A lone methionine sits on one of the two strands that form this site on CcmA, a cell shape determination protein from Alphaproteobacteria. The other strand is rich in valine and isoleucine, and loops flank both.

The target sequence, possibly a single domain: MFDKNKKNDLNLDKPSKPGTPIPGSAKVIVGAGVEMKGEITSASEVQIDGNAEINMDTENLMVGQMGQLKGEIKTKNADIWGEFDGNMEVSSTLTIQEKGMVKGQIKYSALQIKLGGQLMGDVQTIDKPRIKAVPNPTEINTNKNN

The starting minibinder, 70 residues long: SDIDKNGTITFDLDDKDKTVKVPKGTPPTLILRPAKKKGSGTNTFTVIQEDDDDDKDVTVTVTPTYTNSN

The predicted pose of the binder on its target:
């Protein structure tokens, strides 16, 4: 009589995750003379020698000496010979070469800047929260440009 | 073929949409070359590296909107 005690769970499964980059071993080179914007998904190495506005999550980024990269980047390592402008999170090492210019909102774990390299804008380390030990968080004055 | 002996695949940005499947082995390198036609456009280039085990296929996708003002 009450043998149908199975609950009808109309819990709709969420859609599959958006195209989260899967770090692979593939490499993408944006050649010199290219002018583009778009996305690169699941490349483990990316080299930018052209003028590109790209959102990507990769493992190793190189912006070549003639390269100009704009966009929102997550990477493990970045090696900047040319120019970057945008948001970059570098979970391991950001290297800025002698003529490299990086500006915008930049987060890194380790930083190496050659003599002449430039890093400008809102710069933070990933491993150090800025609001640590703030006694009154409602008056947070922790958004310092560093 | 679309892929050379070194695992390199070259795409002109003003070409058509293309999907290339490559066998398991050396990771592919995708080279994007500038568009030759004046104007702008959007293409999708996809490279799928297959594995003997289908759940390990790796898909690399580039979705450029290119511009050639010259």
């Amino acid at each position: 009589m009450f043998d149908k005690n199975k609950k009808n769970d109309l819990n709709l499964d969420k859609p599959s995750k958006p195209g989260t980059p899967i770090p692979g071993s593939a490499k993408v080179i944006v050649g010199a003379g290219v002018e583009m914007k778009g996305e690169i998904t699941s490349a483990s190495e990316v080299q930018i020698d052209g003028n590109a506005e790209i959102n990507m999550d990769t493992e190793n980024l190189m912006v070549g000496q003639m390269g100009q990269l704009k966009g929102e980047i997550k990477t493990k390592n970045a090696d900047i010979w040319g120019e970057f402008d945008g948001n970059m999170e570098v979970s391991s090492t950001l290297t800025i070469q002698e003529k490299g210019m990086v500006k915008g909102q930049i987060k890194y774990s380790a930083l190496q800047i050659k003599l002449g390299g430039q890093l400008m804008g809102d710069v933070q380390t990933i491993d150090k929260p800025r609001i640590k030990a703030v006694p009154n968080p409602t008056e947070i004055n922790t958004n310092k440009n560093n | 073929s679309d892929i050379d002996k070194n695992g390199t695949i070259t795409f002109d940005l003003d070409d058509k949409d293309k999907t290339v499947k490559v066998p398991k082995g050396t990771p592919p390198t995708l080279i994007l070359r500038p568009a030759k036609k004046k104007g702008s456009g959007t293409n999708t280039f996809t490279v799928i590296q297959e594995d003997d085990d289908d759940d390990k296929d790796v898909t690399v996708t580039v979705t450029p909107t290119y511009t050639n003002s010259n």

Every structure and outcome here came from computation, and none was measured.

At the start, the binder's third strand, around L30, made backbone hydrogen bonds with the target's K27, I29 and G31. Its sixth strand, from T61 to T67, paired with the target's E35 to T41, which includes that methionine, M36.

The first trial, V62A, shrank a sixth-strand valine that rested against the target's V28 and I40. Predicted binding was about unchanged, so the starting design stayed. The pose shifted, bringing A62 against the target's M36 and moving the backbone bond with its T41 from binder T61 to T59. This rearrangement may have offset the lost bulk.

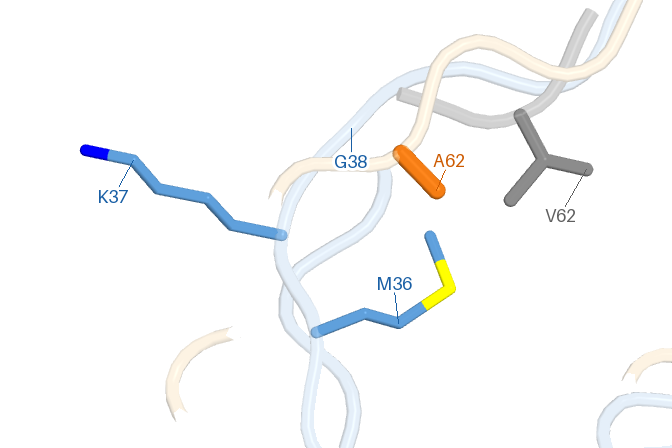
V62A near target M36, K37 and G38, with the old side chain gray, the new one orange and the target blue. The close-ups each come from a single predicted structure, whose polar contacts are dashed; the discussion ignores those that don't recur across predictions.

Next came P27L, L30R and I31V together. The binder's loop residue P27 touched target S25, while in the third strand L30 lay against target V28 and I31 against target I29. The variant underperformed badly in silico, with no reliable pose. Arginine may suit the greasy V28 surface poorly, but the edits cannot be separated.

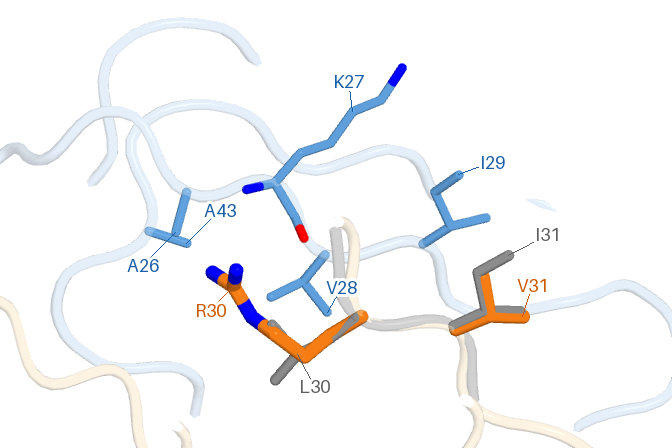
L30R and I31V, overlaid on the earlier pose, with target A26 to I29 and A43.

P34A replaced a loop proline that leaned on the target's G33 and V34. It was predicted to bind worse. Alanine kept the same partners, so the contacts don't explain the drop, though proline's ring may help hold the loop in shape.

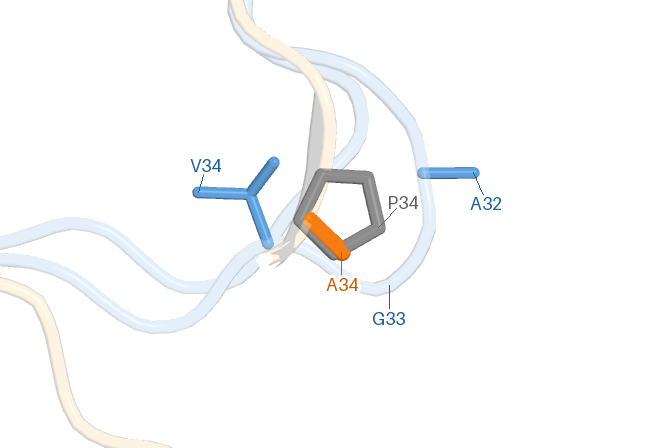
P34A beside target A32, G33 and V34.

T29S removed a methyl group from a third-strand residue touching the target's K27 and I29. This was predicted to diminish binding. The pose moved, and serine only grazed K27. Threonine probably offers both a nonpolar surface and a stronger preference for strands.

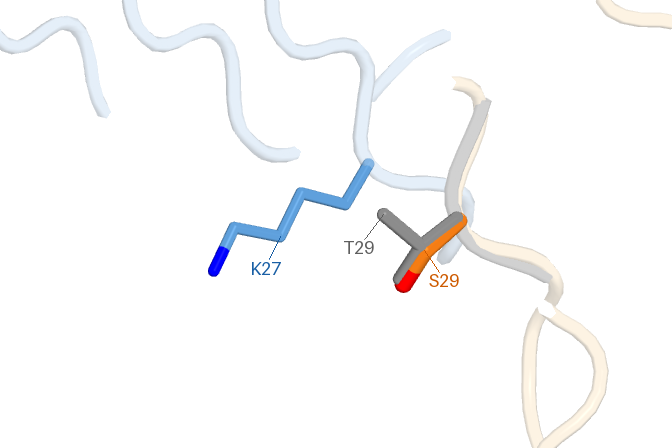
T29S beside target K27.

The following trial combined P27H, L32T and P64L. The old residues met the target at S25, at V28 and V30, and at M36, respectively. Predicted binding fell sharply, and no dependable complex emerged. Both pairing strands were altered, so no single edit can be blamed.

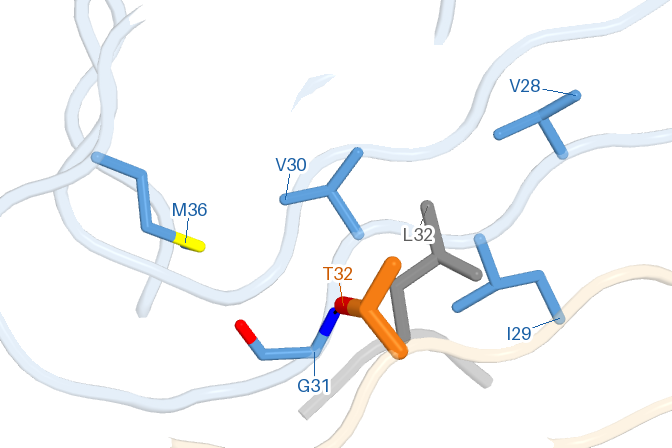
L32T with target V28 to G31 and M36.

L32R, P34G and V58I changed the leucine on target V28 and V30, the proline on target G33 and V34, and a sixth-strand valine that just brushed target G24. The set was predicted to bind far worse and yielded no trustworthy pose. A charge among valines and a floppier loop are both plausible causes.

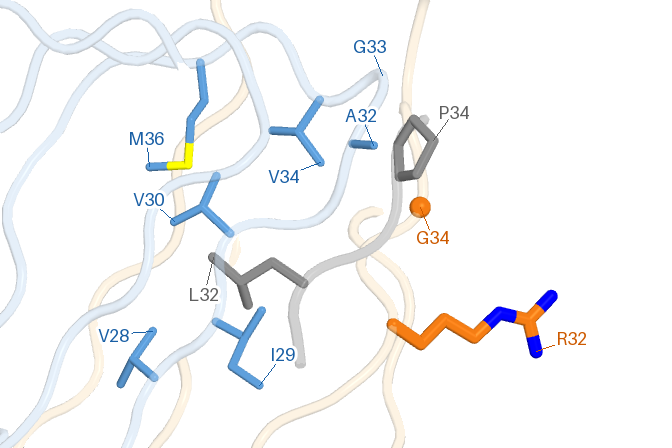
L32R and P34G, overlaid on the earlier pose, with target V28 to V30, A32 to V34 and M36.

S40T, D51S and V58K came next. The binder's fourth-strand S40 and loop residue D51 had no lasting target contact, and V58 skimmed target G24. This variant outperformed the start in silico and became the best design so far. K58 lightly touched the target's I22 and S25, while the other two stayed clear. Lysine's reach or the more positive charge might have helped, but the credit belongs to the group.

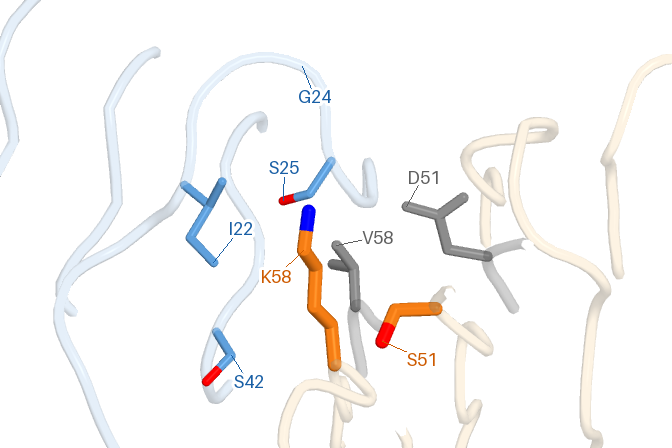
V58K and D51S with target I22, G24, S25 and S42.

L30K altered the leucine that covered target V28 and made backbone bonds to target K27 and I29. The edit was predicted to diminish binding. Lysine kept those contacts, but binder P28 lost its hold on target A26 and K27, and binder V60 left A26. A charged side chain seems to fit here less comfortably than leucine.

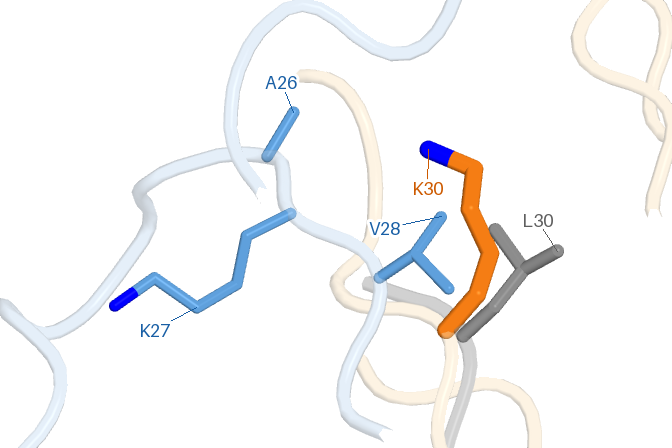
L30K beside target A26, K27 and V28.

A35P put proline at a binder loop position with no regular target contact. It was predicted to boost binding and was carried forward. P35 stayed off the target too, but binder P27 gained target G24, and binder V60 gained target A43. A stiffer loop may have helped indirectly.

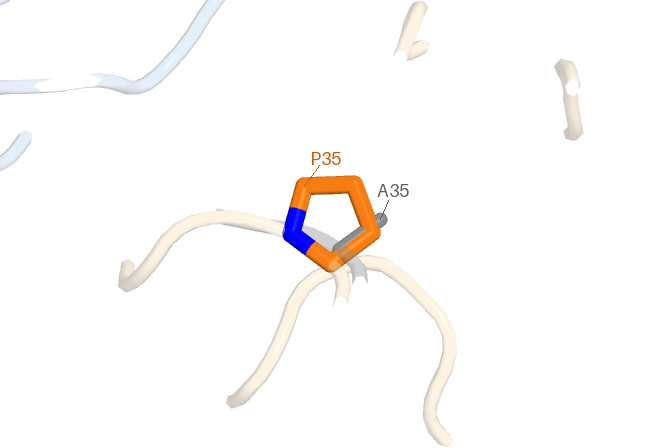
A35P, with no target residue close enough to draw.

P27Q, L30R and P34K then put polar side chains where the binder touched target G24, V28, and G33 and V34, respectively. The variant underperformed heavily in silico and had no credible pose. That agrees with the earlier single edits at binder positions 30 and 34, without isolating a cause.

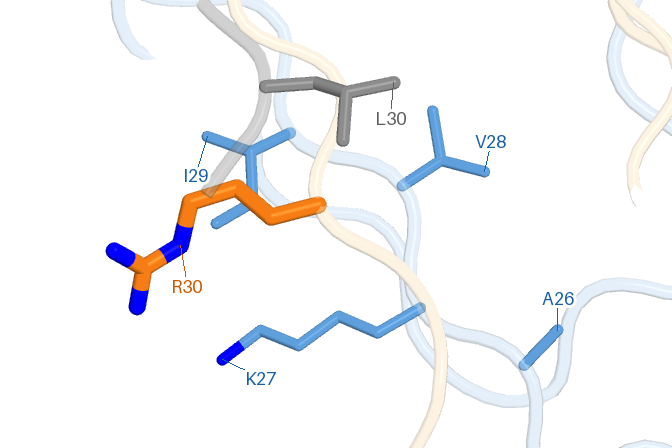
L30R with target A26 to I29.

L30P placed proline at that same leucine, over target V28 and bonded to target K27 and I29. It was predicted to bind much worse, and the complex could not be modelled with confidence. Proline has no backbone NH to donate, which probably disrupts the strand pairing.

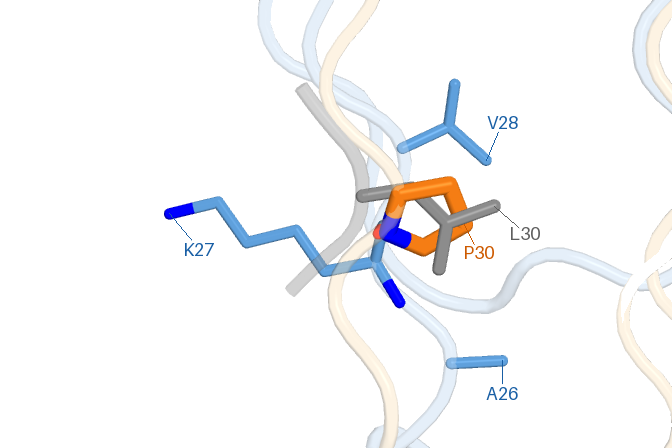
L30P near target A26, K27 and V28.

V62A was then tried on the best design so far, where the valine still sat on target V28 and I40. This time it was predicted to diminish binding greatly. Alanine lost V28 and scarcely reached target E39 and I40, while binder K58 slipped off target I22. Without the earlier shift in pose, the missing bulk apparently went uncompensated.

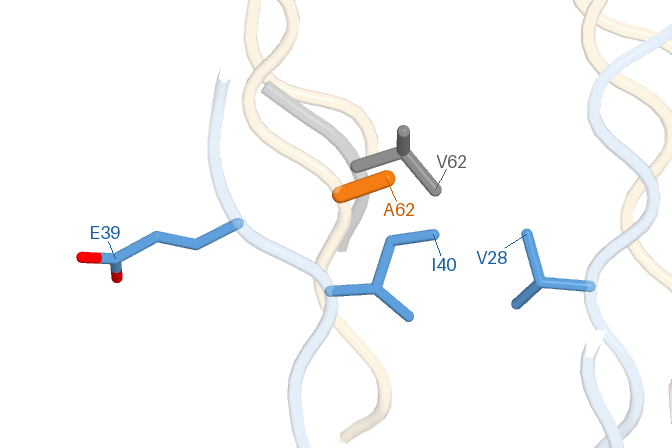
V62A with target V28, E39 and I40.

V62Y put a large ring in place of that valine on target V28 and I40. It too was predicted to bind far worse, with no convincing pose. The space is probably too tight for tyrosine.

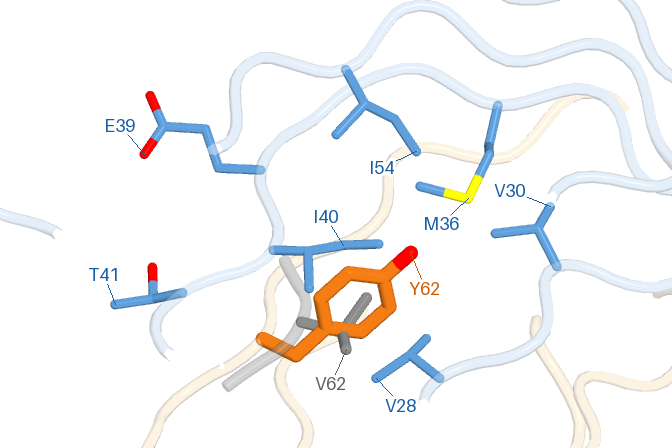
V62Y, overlaid on the earlier pose, among target V28, V30, M36, E39 to T41 and I54.

F11R swapped a first-strand phenylalanine that had no consistent target contact. The variant outperformed the best design so far in silico and replaced it. R11 made no steady contact either. Binder V47 gained target A26, while binder L30 and L32 eased off target V28 and V30, respectively. These changes don't clearly explain the gain.

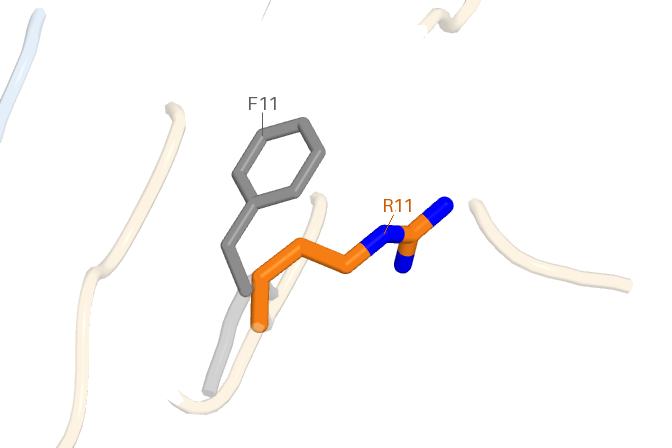
F11R, with no target residue near enough to show.

L32I, D57P and P64V followed. The binder's L32 made backbone bonds to target I29 and G31, its loop residue D57 had no steady partner, and its P64 rested on target M36. Predicted binding dropped steeply, leaving no reliable pose. Two of the swaps were chemically mild, but the new proline could also be responsible.

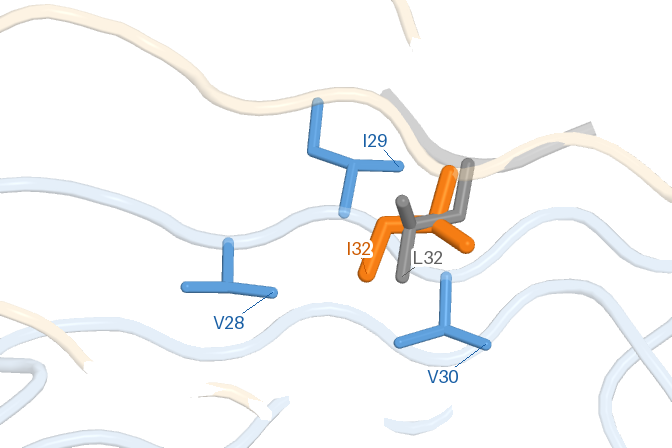
L32I beside target V28, I29 and V30.

V60I slightly enlarged a sixth-strand valine touching target A26 and A43. It was predicted to bind worse. Isoleucine kept A26 but traded A43 for S42, and the binder's P27, V47 and K58 lost their packing on the target's I22 to A26 loop. New contacts with target G24 and S42 did not make up for it, suggesting little room for extra bulk.

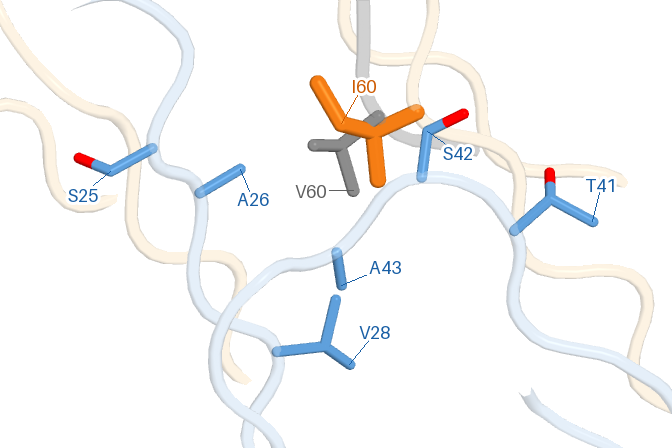
V60I with target S25, A26, V28 and T41 to A43.

L13Y, P28Y and L32V were made together. The binder's loop residue L13 touched target V34, P28 lay on target A26 and bonded to K27, and L32 paired with target I29 and G31. The variant severely underperformed in silico, with no dependable pose. Two added rings may have crowded the interface, though no edit was isolated.

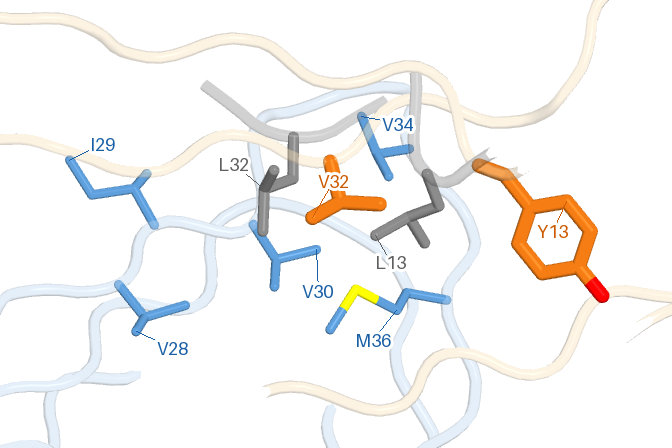
L32V and L13Y with target V28 to V30, V34 and M36.

P28I alone replaced the loop proline on target A26 and K27. It was predicted to diminish binding. Isoleucine kept both partners and added a backbone bond to target S25, yet binder P27, V47 and K58 again lost packing on that loop. Proline's fixed shape may matter more than the added bond.

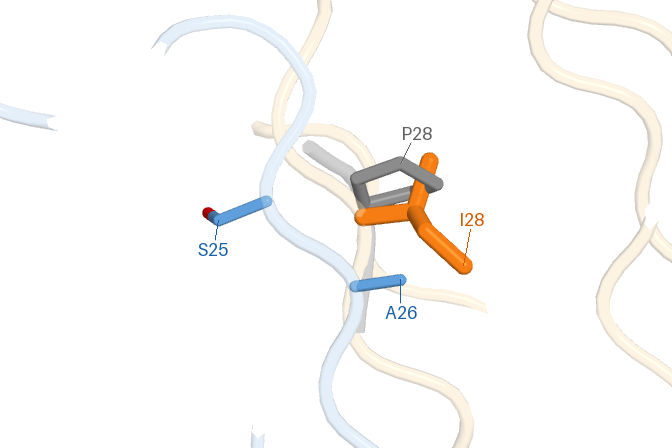
P28I beside target S25 and A26.

L30Y changed the leucine whose backbone paired with target K27 and I29. It was predicted to bind far worse. Tyrosine kept the pairing and reached target V28, but the same binder residues lost their packing on the I22 to A26 loop. The ring probably nudged its neighbors out of place.

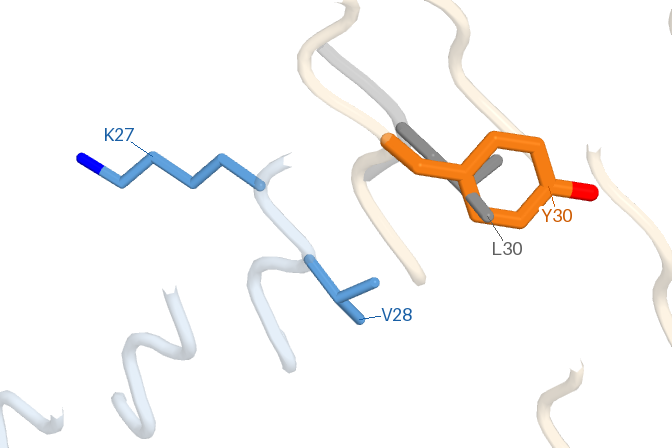
L30Y next to target K27 and V28.

The best design overall carried F11R, A35P, S40T, D51S and V58K. It was predicted to bind far better than the start, with a confidently modelled interface.

Its sequence: SDIDKNGTITRDLDDKDKTVKVPKGTPPTLILRPPKKKGTGTNTFTVIQESDDDDKDKTVTVTPTYTNSN

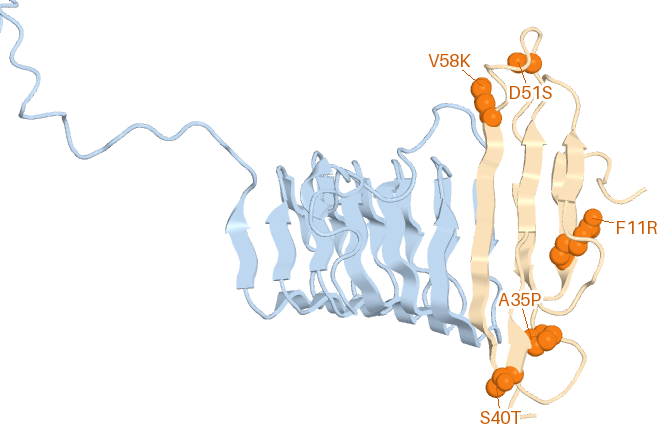
The final complex, with the target pale blue, the binder pale orange and the changed side chains as orange spheres.

For this target, the predictions favor a binder that pairs with both strands: binder P28, L30 and L32 along target K27 to G31, and binder T61, T63, T65 and T67 along target E35 to T41. They favor modest nonpolar side chains between those strands, with leucine at binder position 30, valine at 62 over target V28 and I40, and valine at 60 against target A26 and A43. Threonine at 29 and prolines at 28 and 34 also beat their single replacements. Binder L32 and P64, the latter joining Y66 on target M36, look worth keeping, though they were only changed in groups.

The predictions disfavor large rings at binder positions 30 and 62, lysine or proline at 30, extra bulk at 60 and, in the later pose, alanine at 62. The predicted gains came from the rim and from positions off the interface, and the final model had binder P27, V47, Q49 and K58 settled against the target's I22 to A26 loop.